The starting design is a 91-residue minibinder against a fibronectin type III-like domain-containing protein from Bacteroidota. It lays its fifth strand alongside a target strand, joining the two backbones through hydrogen bonds, while its first helix and the face of its sheet meet a nearby target loop.

Target sequence: MPQKQYAANEVITFSINVKNTGKMDADEVVQAYIEYPNLERMPLKELKGFKRISVKQGGEQVAEIQIPVAELQKWDLQKHKFQLYKGDYKLMIGSDSATPKLNAVFRL

Starting binder sequence: MFSSEFAERVADEIREEFARSNGVRLLSLRVEESPDGDRIVYIHDGVDEGNVPFRFEIELRPVDADTARLTLRLEVGGTVIELSRIVRRPN

The predicted pose of the binder on its target:
């Protein structure tokens, strides 16, 4: 039975919290991109969203990034149609001030 | 309900992917568990390619028998970024 965690008409929502423990008010640009399953030996990454988050000194802000599952479809050359490929997808979260990126794997 | 084996498997996969995708090495690991098992945190310290220290945490809080709230936390300089979602036990 297919796993029913995400259907094509669903939206995947990630909650992001940004805390400022520095000495000044700061703006963070949070970027989200998706790495597709490595089908056909062609790794694909797409920017799926970004959000500017202003955080006061000592404060924090919560943001959401929403990824409609239908937007993850890709054209399949052999089947001549858009296909929602099964496999492991990776959400990657980056920001201007954080060098390593956070990764969340989800499966379709 | 909450299984330490599930948490360890999830943390192992996330730890390996974090290190691989960022090209970093995690230099330490410690684990914090709440007394009643309603929270477990895997805490890693490391440095990026520029020798900037960071802390990476993997936190799991059980929601029910098959699900937990997963929070990834990155601390670098004066910024903490957390990414949270619900994860479901596979199969």
């Amino acid at each position: 039975m297919p796993q029913k965690q995400y259907a094509a008409n669903e939206v995947i929502t990630f909650s992001i919290n940004v805390k400022n423990t520095g000495k000044m008010d700061a703006d963070e640009v949070v970027q989200a991109y998706i790495e597709y399953p490595n089908l056909e030996r062609m790794p694909l990454k797409e920017l799926k969203g970004f959000k500017r988050i202003s955080v006061k000194q000592g404060g924090e802000q919560v943001a959401e990034i929403q990824i409609p599952v239908a937007e993850l479809q890709k054209w399949d050359l052999q089947k001549h149609k858009f296909q929602l490929y099964k496999g492991d997808y990776k959400l990657m979260i980056g920001s201007d001030s954080a060098t390593p990126k956070l990764n969340a794997v989800f499966r379709l | 309900m909450f299984s330490s084996e599930f948490a360890e498997r999830v943390a192992d996969e996330i730890r390996e992917e974090f290190a691989r995708s960022n090209g970093v090495r995690l230099l330490s690991l410690r684990v914090e568990e709440s007394p009643d098992g309603d929270r477990i945190v895997y805490i890693h310290d490391g440095v990026d390619e520029g020798n900037v220290p960071f802390r990476f945490e993997i936190e799991l809080r059980p929601v029910d028998a098959d699900t937990a709230r997963l929070t990834l936390r990155l601390e670098v300089g004066g910024t903490v970024i957390e990414l949270s979602r619900i994860v479901r036990r596979p199969n």

Binder Gly78, Val80, Glu82 and Ser84 pair with the target backbone between Ser15 and Gly22. Binder Phe18, Phe54, Phe56, Leu72, Leu74 and Leu83 gather around Pro100 and Leu102 of the target loop. All structures and binding changes here are computed predictions, not measurements. Each candidate is made from, and compared with, the best design so far, called the parent sequence.

The first candidate is Leu72Phe + Leu74Glu + Arg88Ala. Both leucines rest on target Leu102, Leu74 also touches target Pro100, and Arg88 has no steady partner. The combination is predicted to destabilize the complex greatly, and no reliable bound arrangement emerges. A charge in the nonpolar cluster is a plausible cause, though the edits are not tested separately.

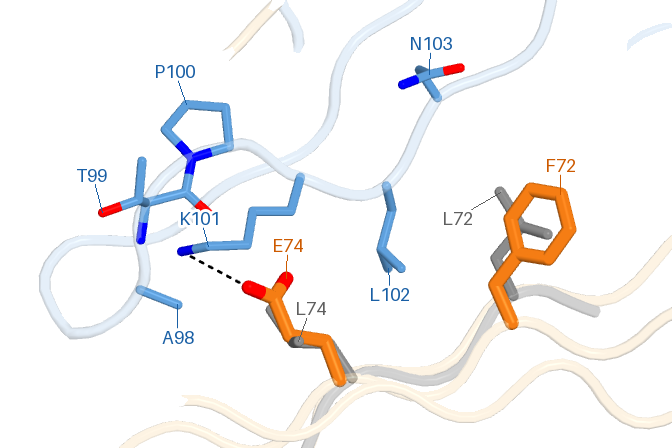
Leu74Glu and Leu72Phe, with old side chains in gray, new ones in orange and target residues, including Pro100 and Leu102, in blue. Dashes in these pictures mark polar contacts in a single prediction; the text goes by what most predictions agree on, which may be fewer bonds.

Glu17Phe + Thr79Ser + Arg88Tyr replaces a glutamate that forms a salt bridge with target Lys90, a threonine that hydrogen-bonds to target Glu28, and the unengaged arginine. Predicted affinity falls sharply. The binder cannot be placed with confidence, so loss of the salt bridge is only one possible explanation.

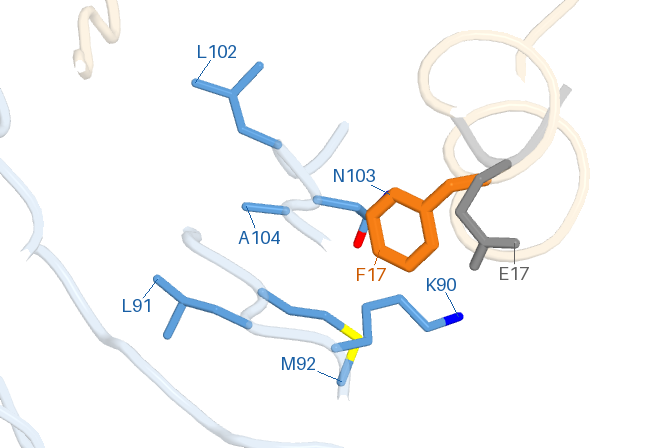
Glu17Phe, overlaid on the parent's pose, near target Lys90, Leu102 and Asn103.

In Phe18Gln + Ser21Leu + Glu82Trp, the original Phe18 lies against target Pro100, Ser21 grazes target Lys90 and Asn103, and Glu82 hydrogen-bonds to target Asn17 and pairs with the charge of target Lys19. The result is computed to be highly unfavorable. There is no dependable pose to inspect, but giving up nonpolar packing and a salt bridge together may be too costly.

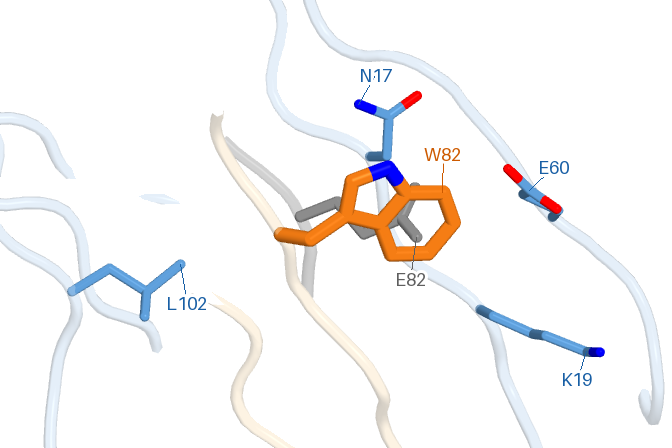
Glu82Trp with target Asn17, Lys19, Glu60 and Leu102.

Asp48Ser + Thr79Asp + Glu82Ser changes residues that hydrogen-bond to target Thr99, Glu28 and Asn17, respectively. It is predicted to destabilize the complex severely, leaving the binding mode uncertain. Asp79 might repel target Glu28, and Ser82 cannot keep the salt bridge to target Lys19, but no single edit can be blamed.

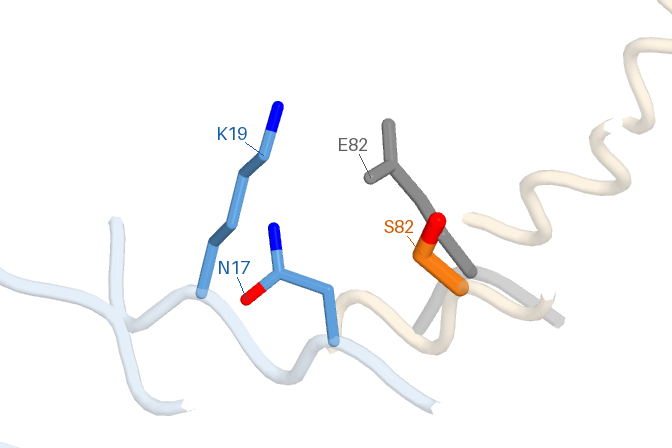
Glu82Ser, overlaid on the parent's pose, beside target Asn17 and Lys19.

Thr79Arg alone replaces the threonine that touches and hydrogen-bonds to target Glu28. Predicted affinity is essentially unchanged, and the parent sequence stays. The arginine forms a salt bridge with that glutamate and reaches target Asn20. The cost of desolvating and ordering a long side chain may offset the new attraction.

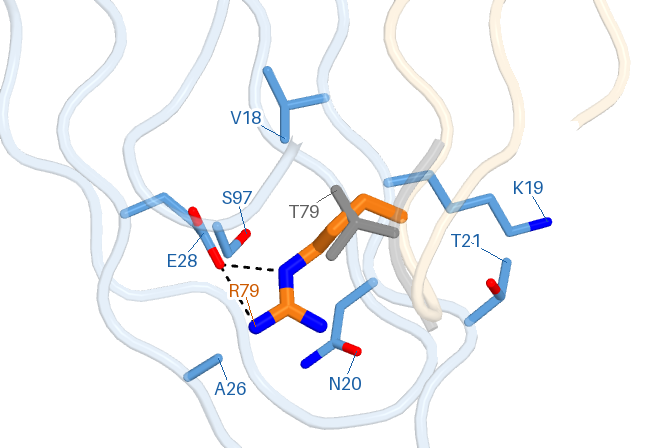
Thr79Arg among target Lys19, Asn20, Ala26 and Glu28.

Glu17Met + Phe54Tyr + Leu74Lys alters the partner of target Lys90 and two residues that cover target Pro100. This candidate is computed to be unfavorable. The binder adopts a different pose, with Lys74 hydrogen-bonding to target Ser95 and forming a salt bridge with target Asp96. Met17 now meets target Pro100, and Tyr54 has no lasting contact. The lysine may favor polar surroundings at the expense of the original fit.

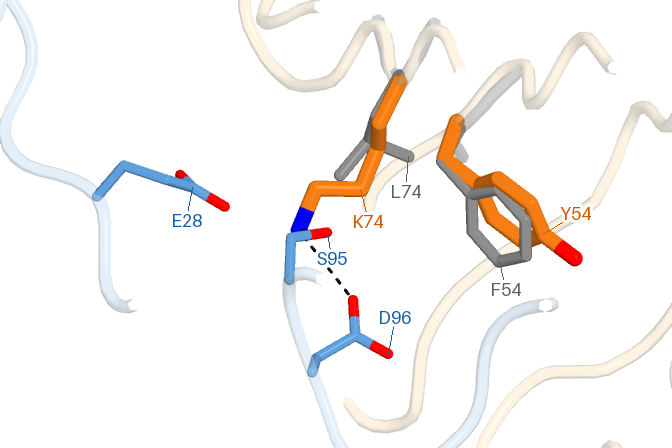
Leu74Lys and Phe54Tyr, with the old binder overlaid on the new pose, near target Glu28, Ser95 and Asp96.

Phe18Ile exchanges the helix's aromatic contact with target Pro100 for a smaller, branched side chain. Predicted affinity falls steeply. Ile18 makes no consistent contact, and binder Asn22 loses its hold on target Pro100 and Lys101, although binder Glu13 gains a hydrogen bond to the target's N-terminal residue. Hydrophobicity alone seems insufficient here, and the ring's reach and flat face probably help seat the helix.

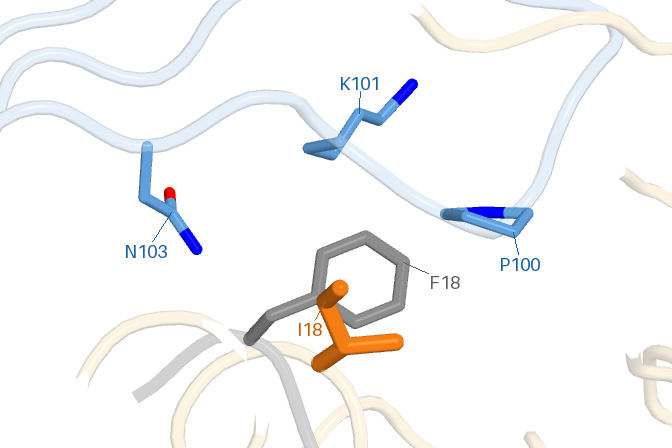
Phe18Ile with target Pro100, Lys101 and Asn103.

Leu72Val + Leu74Val + Glu82Arg shortens two leucines that touch target Leu102 and reverses the charge facing target Lys19. The edits are computed to be strongly unfavorable, with no trustworthy placement of the binder. Looser packing and repulsion between positive charges could both contribute.

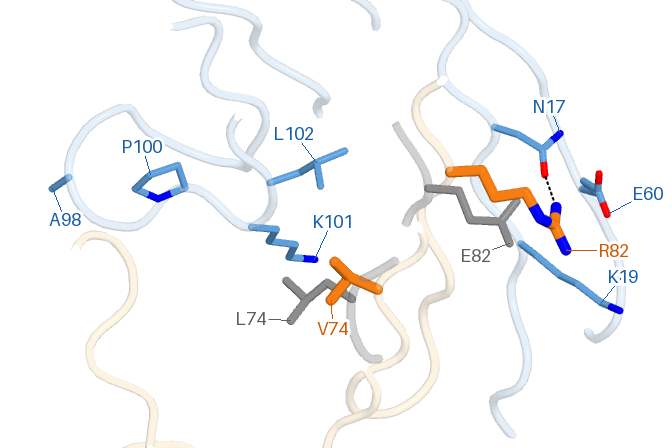
Glu82Arg and Leu74Val with target Asn17, Lys19, Pro100 and Leu102.

Ser21Gly removes a side chain that only brushes target Lys90 and Asn103. The edit is computed to be neutral and is not kept. Gly21 remains marginally in touch with target Asn103, while binder Pro90 picks up target Pro2. The serine appears to contribute little in this parent sequence.

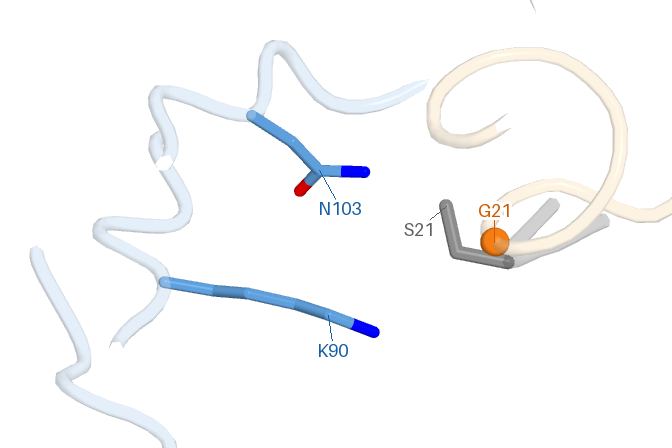
Ser21Gly beside target Lys90 and Asn103.

Thr79His puts a ring in place of the threonine hydrogen-bonded to target Glu28. Predicted affinity falls. Histidine still touches the glutamate but makes no hydrogen bond, and target Lys19 loses its packing with binder Val80 and its salt bridge with binder Glu82. Since arginine is tolerated, the difficulty may be the ring's rigid shape more than its size.

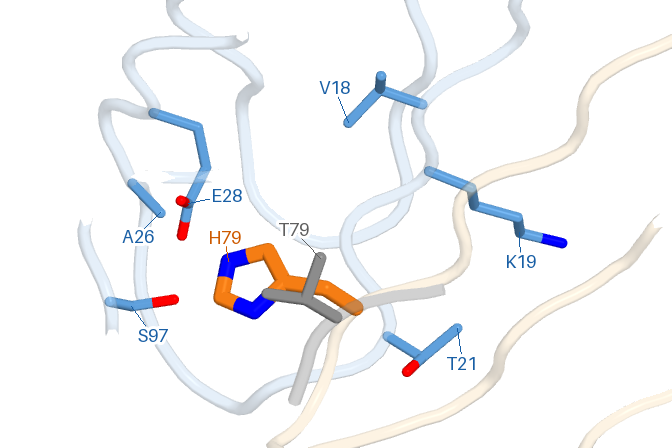
Thr79His among target Lys19, Thr21, Ala26 and Glu28.

Phe54Leu trims another aromatic neighbor of target Pro100. Predicted affinity holds about level, so the parent sequence is retained. Leu54 scarcely reaches the proline, but binder Val24 now contacts it and may compensate. This ring appears more dispensable than that of binder Phe18.

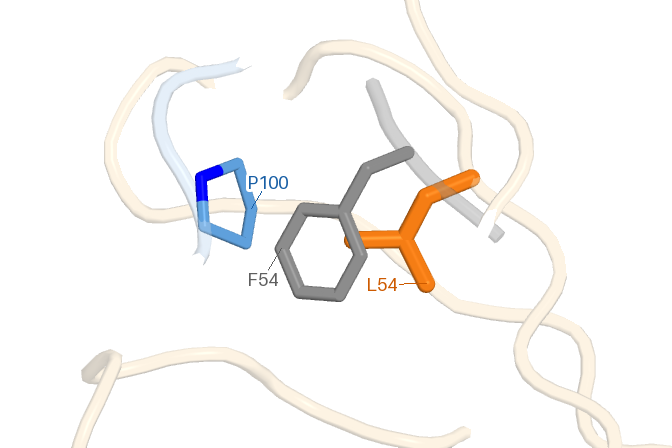
Phe54Leu next to target Pro100.

Glu82Gln removes the charge from the residue that engages target Asn17 and Lys19. The complex is predicted to be about as stable as before, and the edit is not carried forward. Gln82 loses the side-chain contacts but keeps its backbone pairing with target Asn17, and binder Ile81 gains contact with target Ile16. The salt bridge therefore looks optional, and its loss alone is unlikely to explain the earlier combinations that change this position.

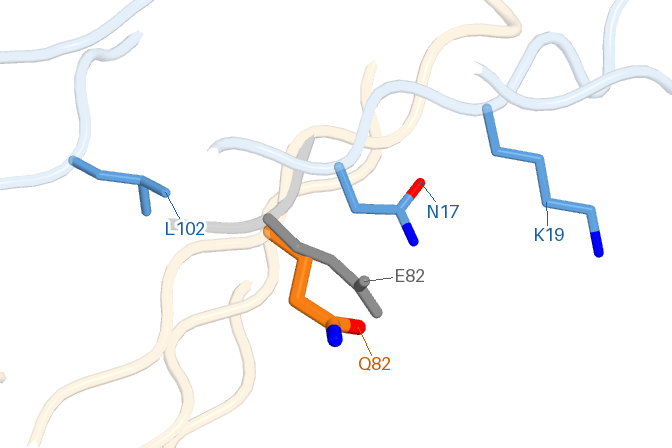
Glu82Gln with target Asn17, Lys19 and Leu102.

In Leu72Gly + Val76Phe + Ile86Thr, the outgoing leucine sits on target Leu102, the valine skims target Pro100, and the isoleucine has no regular target contact. A large fall in predicted affinity follows, and the binder's position is unresolved. Glycine could leave a cavity and weaken the strand, while phenylalanine could crowd the target loop.

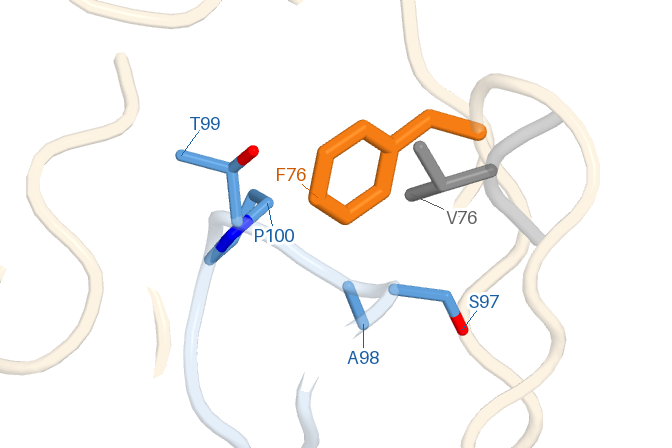
Val76Phe, overlaid on the parent's pose, near target Ser97, Ala98, Thr99 and Pro100.

Glu17Ile changes only the glutamate that lies against target Lys90 and pairs with its charge. It is predicted to destabilize the complex greatly, and no convincing pose is found. The lost salt bridge may matter, as may the poorer fit of a β-branched residue in a helix. Both earlier candidates with a nonpolar residue here also fare badly, though they carry other edits.

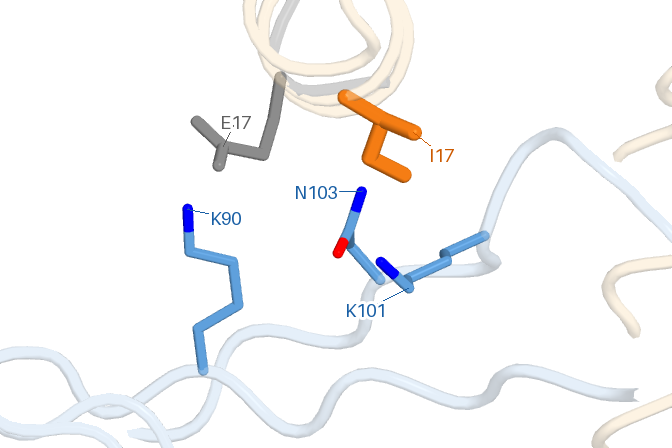
Glu17Ile, overlaid on the parent's pose, with target Lys90, Lys101 and Asn103.

Arg85Val replaces an arginine that leans on target Phe14 and hydrogen-bonds to the backbone of target Val105. Predicted affinity rises, and this candidate becomes the parent sequence. Val85 itself has no persistent contact, but binder Phe18 gains target Lys101 and binder Val87 gains target Pro2. The local contacts do not explain the improvement; valine's preference for β-strands may help steady the pairing strand.

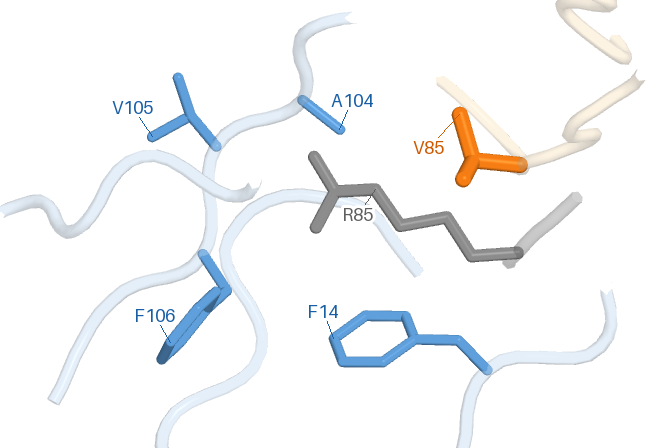
Arg85Val with target Phe14, Ala104, Val105 and Phe106.

Ile14Ala + Leu72Arg + Thr79Ile changes a helix residue with no steady target contact, a leucine on target Leu102, and the threonine bonded to target Glu28. The set is predicted to stabilize the complex and joins Arg85Val in the parent sequence. Arg72 lies along target Asn103 and Ala104 and hydrogen-bonds to the backbone of the former, while Ile79 fits against target Asn20 and Glu28. Binder Phe18 shifts from target Lys101 to Leu102, binder Ser21 bonds to target Lys90, and binder Leu83 reaches target Leu91. Arginine may suit the edge of the nonpolar patch because its long chain can pack while its tip finds a polar partner, and isoleucine preserves threonine's strand-friendly branching. The share due to each edit is unknown.

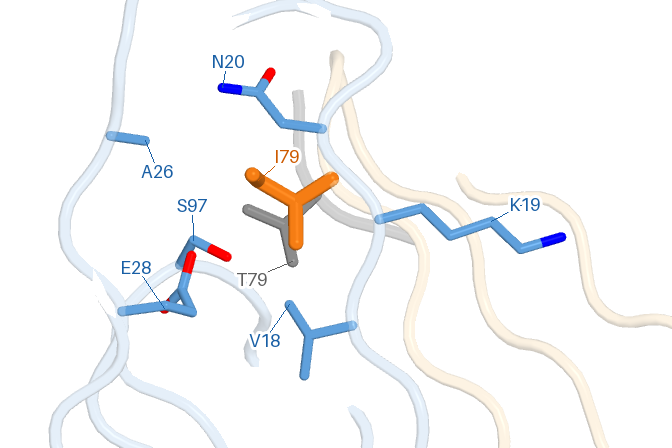
Thr79Ile among target Val18, Asn20, Ala26 and Glu28.

Asn22Glu puts a charge where asparagine touches target Pro100 and hydrogen-bonds to the backbone of target Lys101. The edit is computed to be unfavorable. Glu22 has no stable partner, and binder Phe18 and Leu83 both lose target Leu102. A likely reason is that glutamate is longer and cannot donate a hydrogen bond as the amide can.

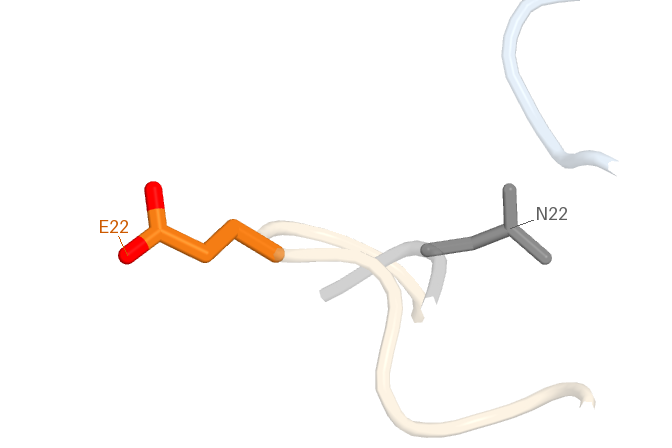
Asn22Glu, with the old binder overlaid on the new pose and no target residue near enough to draw.

Gly78Thr + Val80Tyr + Val85Phe enlarges the glycine paired with target Thr21 and Gly22, the valine paired with target Lys19, and the valine that, in the current parent sequence, touches target Phe14. Predicted affinity falls markedly. Thr78 keeps its bonds to target Thr21 but loses the backbone bond to Gly22. Tyr80 stays paired and also touches target Thr21, while Phe85 trades target Phe14 for Ala104. The added bulk may distort the pairing, particularly where glycine's flexibility lets the loop turn, though no edit is isolated.

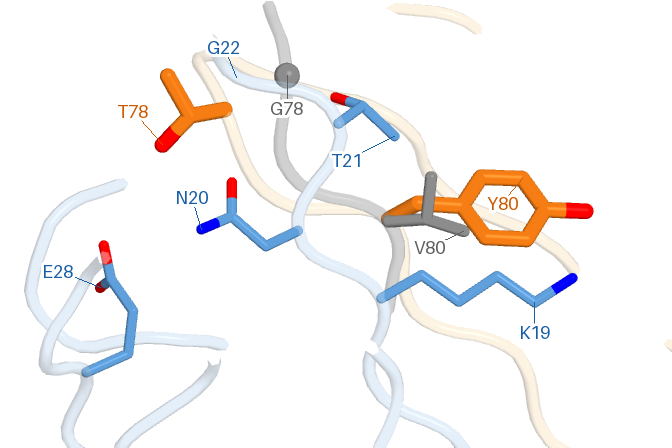
Gly78Thr and Val80Tyr with target Lys19, Asn20, Thr21 and Gly22.

The best design overall is Ile14Ala + Leu72Arg + Thr79Ile + Arg85Val. Its predicted affinity is higher than that of the starting design, and its interface is modelled with moderate confidence.

Final binder sequence: MFSSEFAERVADEAREEFARSNGVRLLSLRVEESPDGDRIVYIHDGVDEGNVPFRFEIELRPVDADTARLTRRLEVGGIVIELSVIVRRPN

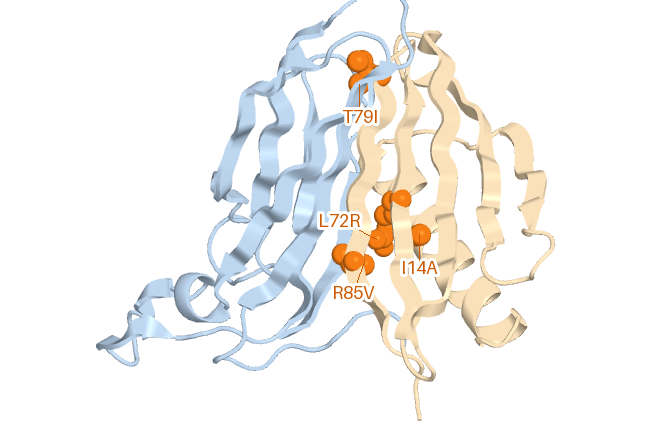
The whole final complex, with the target in pale blue, the binder in pale orange and side chains that differ from the start as orange spheres.

For this target, the predictions favor a binder that combines backbone pairing with a close nonpolar fit around target Pro100 and Leu102. Binder Gly78, Val80, Glu82 and Ser84 provide the pairing, and position 82 accepts either glutamate or glutamine. Valine is favored over arginine at 85. Position 79 accommodates threonine, arginine or, in the best combination, isoleucine, while histidine is disfavored. Binder Leu83 adds nonpolar contact with target Phe14, Leu91, Ile93 and Leu102.

Against the target loop, the predictions favor an aromatic ring at binder position 18 and asparagine at 22, with glutamate retained at 17 and, on evidence from combined edits only, leucine at 74. Arginine fits at 72 alongside Ala14 and Ile79, and positions 21 and 54 tolerate smaller residues in the starting design. The changes to avoid are isoleucine at 17 or 18 and glutamate at 22 and, less certainly, charging or shortening position 74 and adding bulk at 78, 80 and 85 together.